Q: The site on this target includes a tryptophan, flanked on the surface by greasy side chains and a few charged ones. What is the protein, and what is the binder?

A: The target is a helix-turn-helix domain-containing protein from Streptomyces. The binder is a 94-residue minibinder. All structures and binding outcomes here are calculated; none has been measured.

Q: Here are the two starting sequences.
Target: MSVHLLFAAADLSPRQVTPLQKLALMKIADSADDQTRISTPTLQRIASWAGVSENQADEIVWELAESGLLAVDRHEDEVSYRVFPDGVPSLRHR
Starting binder: SLRRLLERLLRLLRRYRDRSRRRYALRFFDLLISAVERLARELAAGELSREEFEELARRFGRAFRSFAEEMGDGGDEEFIAEFREYMSEMLAAA

Predicted starting complex, target first:
Amino acid sequence: MSVHLLFAAADLSPRQVTPLQKLALMKIADSADDQTRISTPTLQRIASWAGVSENQADEIVWELAESGLLAVDRHEDEVSYRVFPDGVPSLRHR
Amino acid sequence: SLRRLLERLLRLLRRYRDRSRRRYALRFFDLLISAVERLARELAAGELSREEFEELARRFGRAFRSFAEEMGDGGDEEFIAEFREYMSEMLAAA
Repeated sequence: MSVHLLFAAADLSPRQVTPLQKLALMKIADSADDQTRISTPTLQRIASWAGVSENQADEIVWELAESGLLAVDRHEDEVSYRVFPDGVPSLRHR
Repeated sequence: SLRRLLERLLRLLRRYRDRSRRRYALRFFDLLISAVERLARELAAGELSREEFEELARRFGRAFRSFAEEMGDGGDEEFIAEFREYMSEMLAAA
């Protein structure tokens, strides 16, 4: 759980993210390890948190990844996220 | 001191959470309250430097103001004014 990553996500401006994108990123970041930046919420939990469908949550996650604010890692049937709300570049391609 | 400031912040956040009518605002305040509670525990355990606390407080202040504007609740000027007063006291205590 990382207060630093959560507050960094909360600090994002409206020009960088929509309200739903920010809320989803804040939830993912809240559960992240401060050192590794890794968070493993289910897509269902993200969707329920943001009050959207799982399909919409998947779109939000993809948009955040495209913006470089998180990286999605898939291993077998499990998904993990590394969060970069503080603008550390270059990990969206991995 | 810093613990007293955190307790005042928690009271402010809880009051506005209790007034929230939208899922987005409720979720935003829930995450911030949980994070500030964790921060208070770290401060009490001596695991949080004053410099780190002050940086987090400034980031939180910007995020909170930006969030209030995003909600489209420009009529909650009392909330914004109260939060500015809190931030002013926080910076003066530093």
Where does the binder sit?

A: The tryptophan is W49 of the target. Binder R27 lies against it and L23, with its side chain H-bonded to the W49 backbone, and binder L31 touches it too. Along binder helix 2, Y24 meets target P19 and L23, F28 meets M26, L32 meets F7, and R38 pairs with D30. On binder helix 3, L56 and F60 cover F7, R59 and R62 pair with D11, and E70 pairs with K22.

Q: Take Y24E+A63G, one mutation on helix 2 and one on helix 3. How does the variant do?

A: It comes out level with the start in the prediction, so the start is kept. Y24 touches target P19 and L23; E24 keeps only L23. A63 rests on A10 and D11, whereas G63 makes a backbone H-bond to D11. Binder E52 also loses its contacts with H4. Gains and losses may offset, but the pair can't be separated.

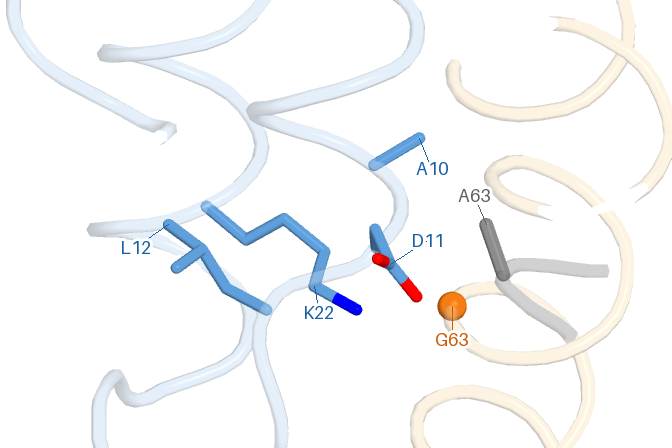
A63G, with the old side chain in gray, the new one in orange and target residues A10, D11, L12 and K22 in blue. The close-ups each come from a single predicted structure, whose polar contacts are dashed; the description keeps to bonds found in a majority of the models.

Q: What about G74P, in a loop?

A: Predicted affinity is essentially unchanged, and the start remains the best design so far. Neither G74 nor P74 has a steady contact with the target. Some contacts shift elsewhere, with E52 losing H4 and R59 no longer resting on D11, yet the ranking hardly moves. The likely reason is simply that position 74 is away from the interface.

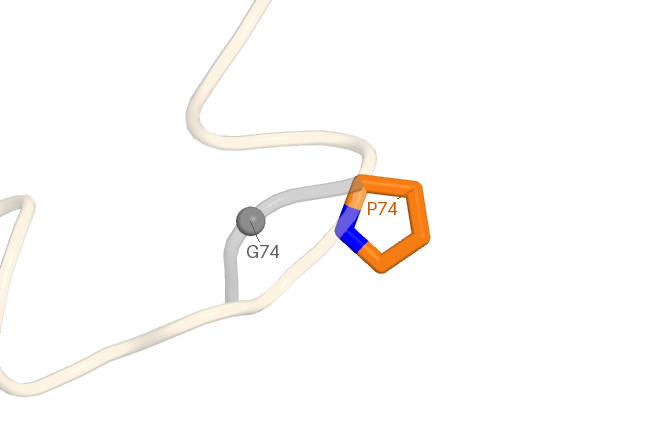
G74P, with the old binder laid onto the new pose and no target residue close enough to be drawn.

Q: Next is L39Y+F60L, on helices 2 and 3.

A: The modelled interface neither improves nor deteriorates noticeably, so neither mutation is kept. L39 touches target V3, a contact Y39 lacks. At position 60, leucine still covers F7 as phenylalanine does, plausibly because both are hydrophobic. Binder S66 gains an H-bond to the D11 backbone, while E52 loses its H-bond to H4. The separate effects remain unknown.

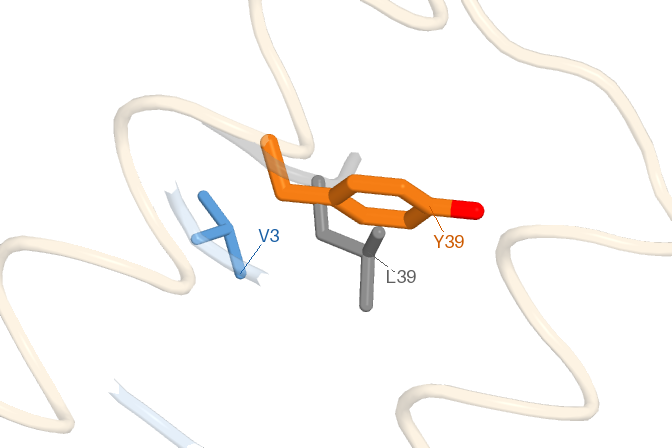
L39Y beside target residue V3.

Q: Now L32M alone, in the middle of helix 2.

A: This variant is predicted to bind far better, and L32M is carried forward. L32 touches only F7 on the target; M32 touches F7 and also A10. Binder F28 now reaches A10 as well. Methionine is hydrophobic like leucine but longer and unbranched, which probably helps it span both residues. Since this is the only mutation, the gain belongs to it.

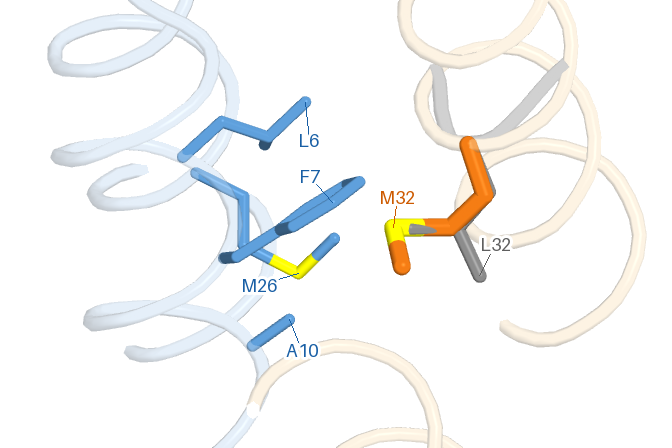
L32M among target residues L6, F7, A10 and M26.

Q: On top of L32M, try Y24L+S66H.

A: It scores far below the best design so far and is dropped. L24 keeps L23 but loses P19. S66 sits near the target without a firm hold; H66 H-bonds to the D11 backbone and touches D11, L12, S13 and P14. Those new contacts don't rescue the variant. Meanwhile F28 and M32 both let go of A10, which may explain part of the drop, though the blame can't be divided between the two mutations.

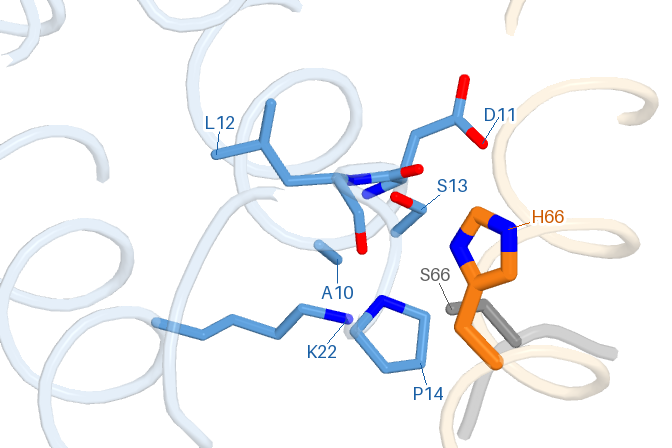
S66H near target residues A10, D11, L12, S13, P14 and K22.

Q: And F28N, a single mutation on helix 2?

A: Predicted affinity is far lower, so F28 stays. F28 covers target A10 and M26. With N28, the model no longer settles on a trustworthy placement, so its contacts can't be read. A small polar side chain is a poor replacement for a large aromatic one against these hydrophobic residues, which is the likely cause.

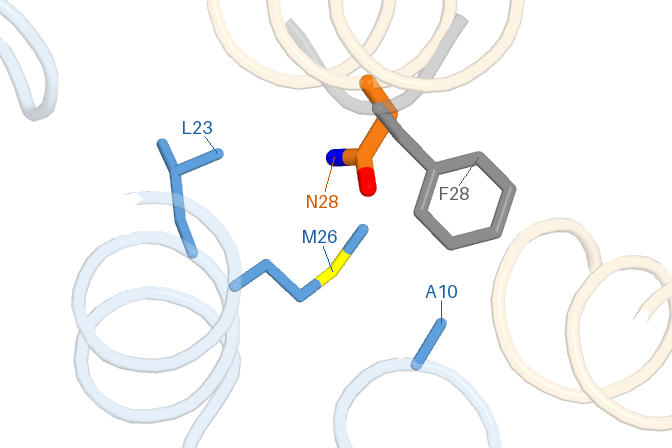
F28N near target residues A10, L23 and M26.

Q: Consider A35G+S66Q, again split between helices 2 and 3.

A: The variant comes out ahead in the prediction, and both mutations join L32M in the best design so far. A35 touches V3 and F7, while G35 has only marginal contact there. Q66 does more than S66: its side chain H-bonds to the D11 backbone and to K22, and it rests on P14. M32 also gains M26. Glutamine's longer polar side chain plausibly helps, but A35G was never tested apart from it, so the credit stays shared.

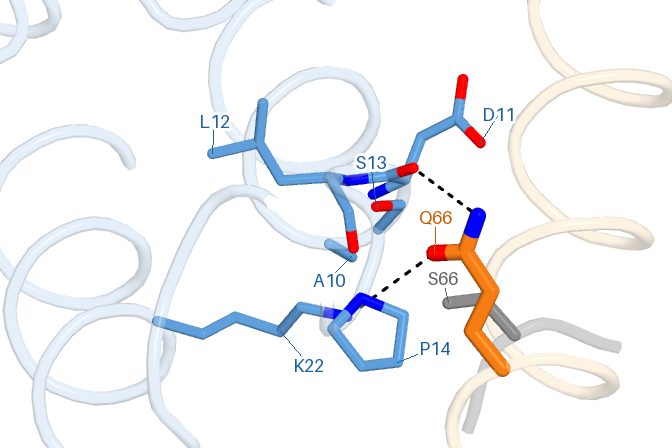
S66Q near target residues A10, D11, L12, S13, P14 and K22.

Q: What does R27L+E51R do, given that R27 sits by the tryptophan?

A: It ranks about even with the best design so far, which stands. L27 still covers L23 and W49 but loses the H-bond to the W49 backbone. Position 51 has no steady target contact with either residue. Leucine's hydrophobic contact may make up for the lost H-bond, though this pair alone can't show that.

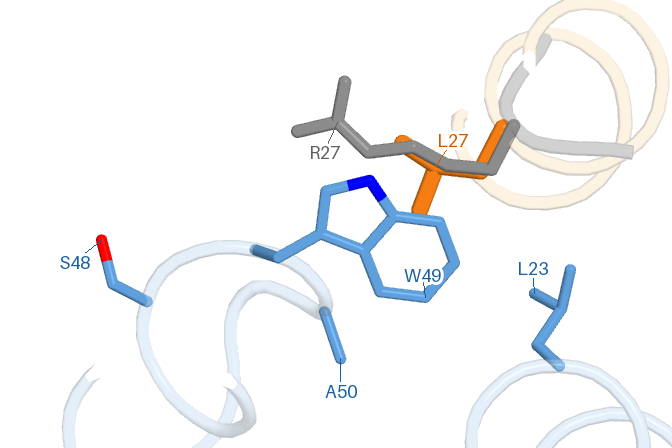
R27L near target residues L23, S48, W49 and A50.

Q: E70A removes a charge from helix 3. Does that matter?

A: Hardly, by the prediction: the two designs are on a par, and E70 is retained. E70 forms a salt bridge with target K22; A70 loses it and has only a loose brush with P19. The salt bridge seems to add little here, perhaps because Q66 also bonds to K22.

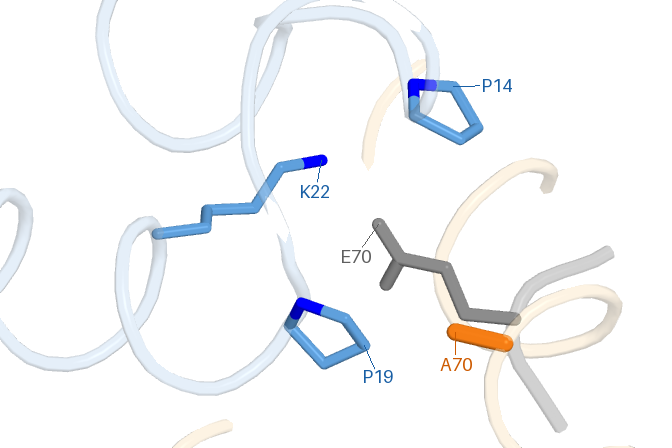
E70A near target residues P14, P19 and K22.

Q: Next, M32L+R38T, both on helix 2.

A: This one is predicted to bind worse and isn't kept. M32 touches F7, A10 and M26, but L32 makes only faint contact with them. T38 still touches M1 and V3, yet being uncharged it can't keep the salt bridge R38 makes with D30. Either loss could contribute, and this variant doesn't say which matters more.

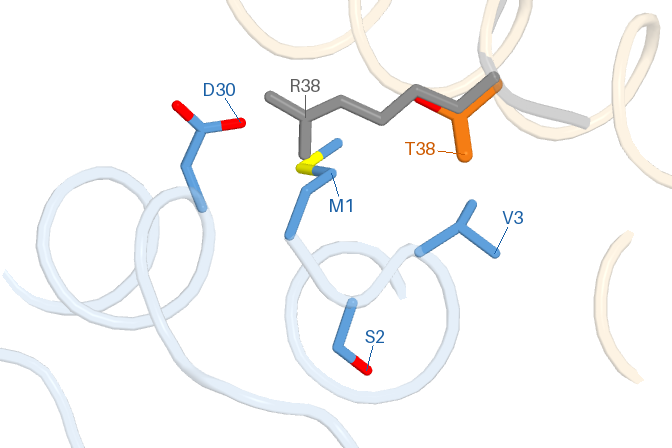
R38T near target residues M1, S2, V3 and D30.

Q: How about L56V+E70K on helix 3?

A: The modelled interface deteriorates, so the best design so far is unchanged. L56 reaches V3, H4 and F7; the smaller V56 holds only F7. K70 swaps the salt bridge with K22 for contact with P19, and puts a positive charge near a positive residue. Both changes look unhelpful, but they were made together.

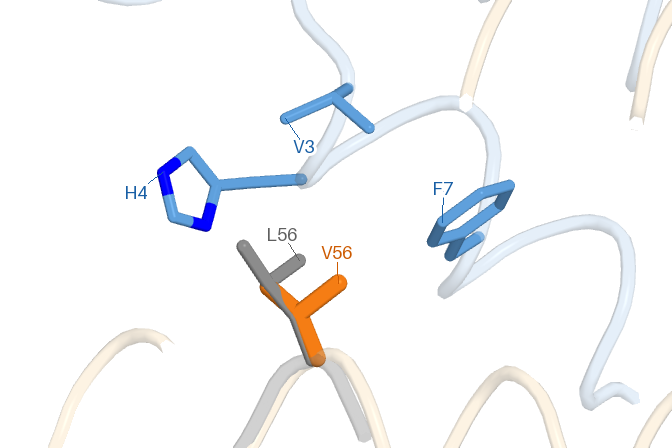
L56V near target residues V3, H4 and F7.

Q: And M32W+R59K?

A: It falls far behind in the prediction and is set aside. W32 keeps M26 but loses F7 and A10, perhaps because it is too bulky to fit as methionine does. K59 still touches D11 but loses F7, A8 and the salt bridge, even though it keeps the positive charge. F28 picks up L23 and K22, which isn't enough to compensate. The two effects can't be split.

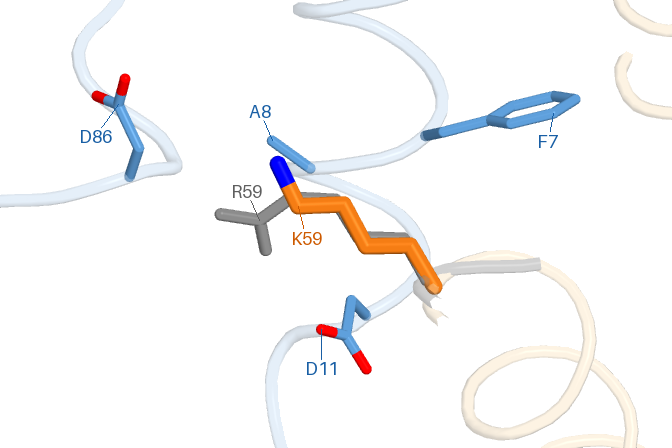
R59K near target residues F7, A8, D11 and D86.

Q: Y24W+F28A changes two aromatic positions on helix 2. What happens?

A: Predicted affinity is far lower, and both original residues stay. W24 keeps P19 but loses L23. A28 has only slight contact with L23 and M26, where F28 covers A10 and M26. M32 also loses all three of its target contacts. The small A28 probably leaves much of the hydrophobic surface uncovered, although Y24W may share the blame.

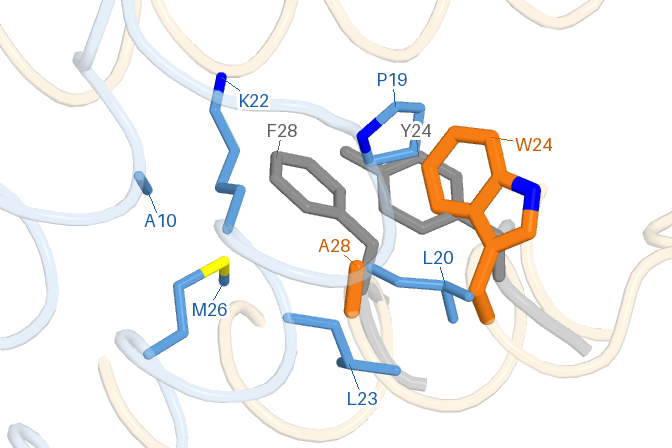
Y24W and F28A near target residues A10, P19, L20, K22, L23 and M26.

Q: What if V36F adds an aromatic on helix 2?

A: The variant scores below the best design so far, so V36 remains. V36 lies only at the edge of F7, while F36 makes full contact with it. Even so, M32 loses M26 and E70 loses its salt bridge with K22. The larger side chain may disturb its neighbours more than its own contact is worth.

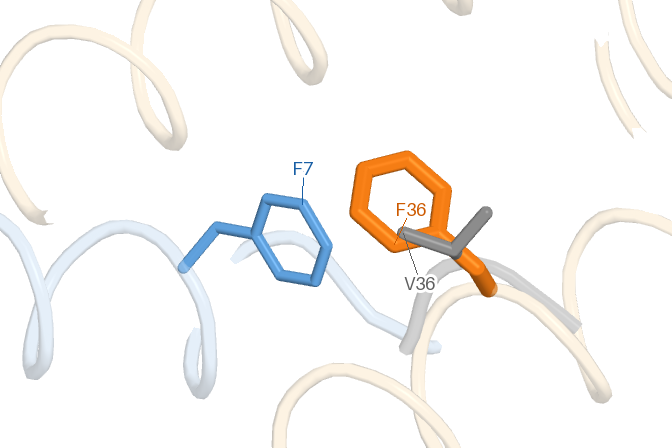
V36F beside target residue F7.

Q: Now R27L by itself.

A: There is no clear change in predicted binding, and R27 is kept. As before, L27 covers L23 and W49 without the H-bond to the W49 backbone. The E70 salt bridge with K22 disappears too. With no second mutation involved, this suggests that hydrophobic contact can stand in for arginine here.

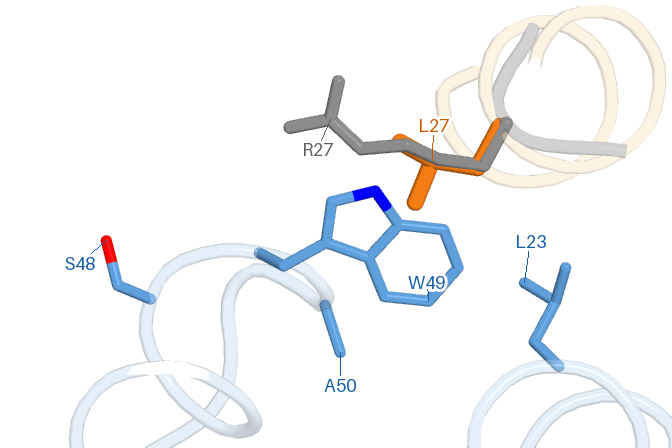
R27L alone, near target residues L23, S48, W49 and A50.

Q: F79M lies on helix 4. Any effect?

A: None that stands out: it matches the best design so far, which is left as it is. Neither F79 nor M79 has a steady target contact. M32 loses M26 in this model, without a visible cost in the ranking. Distance from the target probably explains the small effect.

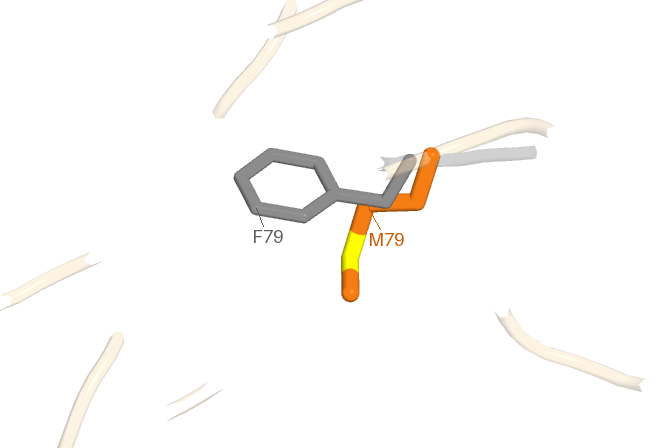
F79M, with no target residue close enough to be drawn.

Q: Then M32L alone, which restores the starting residue.

A: It is predicted to bind worse, so M32 stays. L32 keeps F7 but loses A10 and M26. The shorter, branched side chain probably covers less of this patch. Tested alone, the mutation shows that methionine is still favored with G35 and Q66 present.

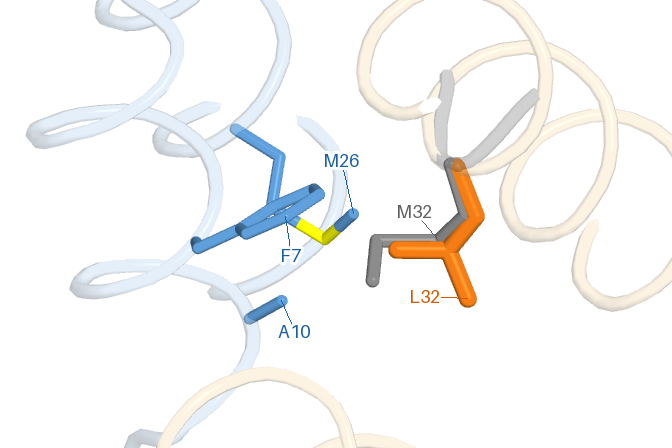
M32L near target residues F7, A10 and M26.

Q: And E70V?

A: The prediction puts it level with the best design so far, and E70 is kept. V70 trades the salt bridge with K22 for contact with P19. A hydrophobic contact may offset the lost charge pair, and E70A already suggests that pair is dispensable.

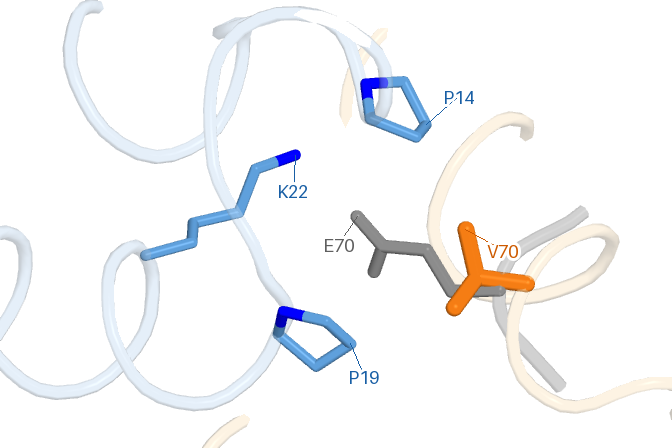
E70V near target residues P14, P19 and K22.

Q: Which design ends up best?

A: The one carrying L32M, A35G and S66Q, predicted to bind far better than the start.
Final binder: SLRRLLERLLRLLRRYRDRSRRRYALRFFDLMISGVERLARELAAGELSREEFEELARRFGRAFRQFAEEMGDGGDEEFIAEFREYMSEMLAAA

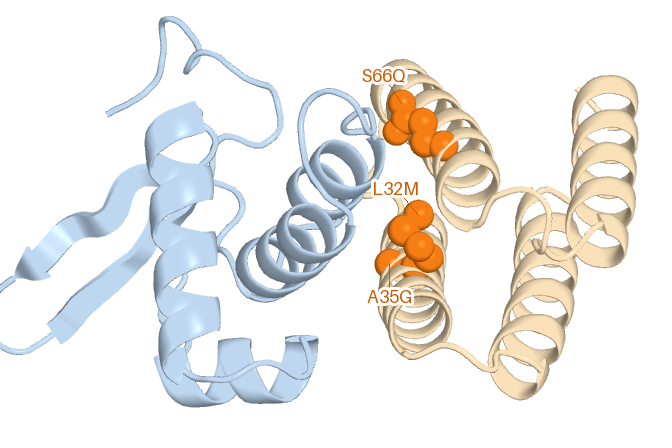
The whole final complex, with the target in pale blue, the binder in pale orange and the side chains that differ from the start as orange spheres.

Q: So what does this target want from a binder?

A: The predictions favor a hydrophobic core on helix 2. Position 32 wants methionine, which spans F7, A10 and M26; leucine does worse there, and tryptophan fails alongside R59K. Position 28 wants a large aromatic: asparagine alone is far worse, and alanine fails alongside Y24W. At 36, valine is preferred to phenylalanine.

Around that core, a long polar side chain at 66, such as glutamine, looks useful for reaching D11 and K22, though its gain came with A35G and histidine failed alongside Y24L. Keeping L56 against V3, H4 and F7, R59 against D11, and R38 against D30 is sensible, but their replacements were only tested in pairs. Y24 is equally unresolved, since its outcomes varied with its partner.

Some positions are forgiving. By W49, position 27 accepts arginine or leucine. Position 70 accepts glutamate, alanine or valine, while lysine there was tested only in a losing pair. Changes at 74 and 79, away from the target, do little. The main things to avoid are shrinking or making polar the side chain at 28, and judging a mutation by its new contacts alone: H66 and F36 both gain contacts in variants that rank lower.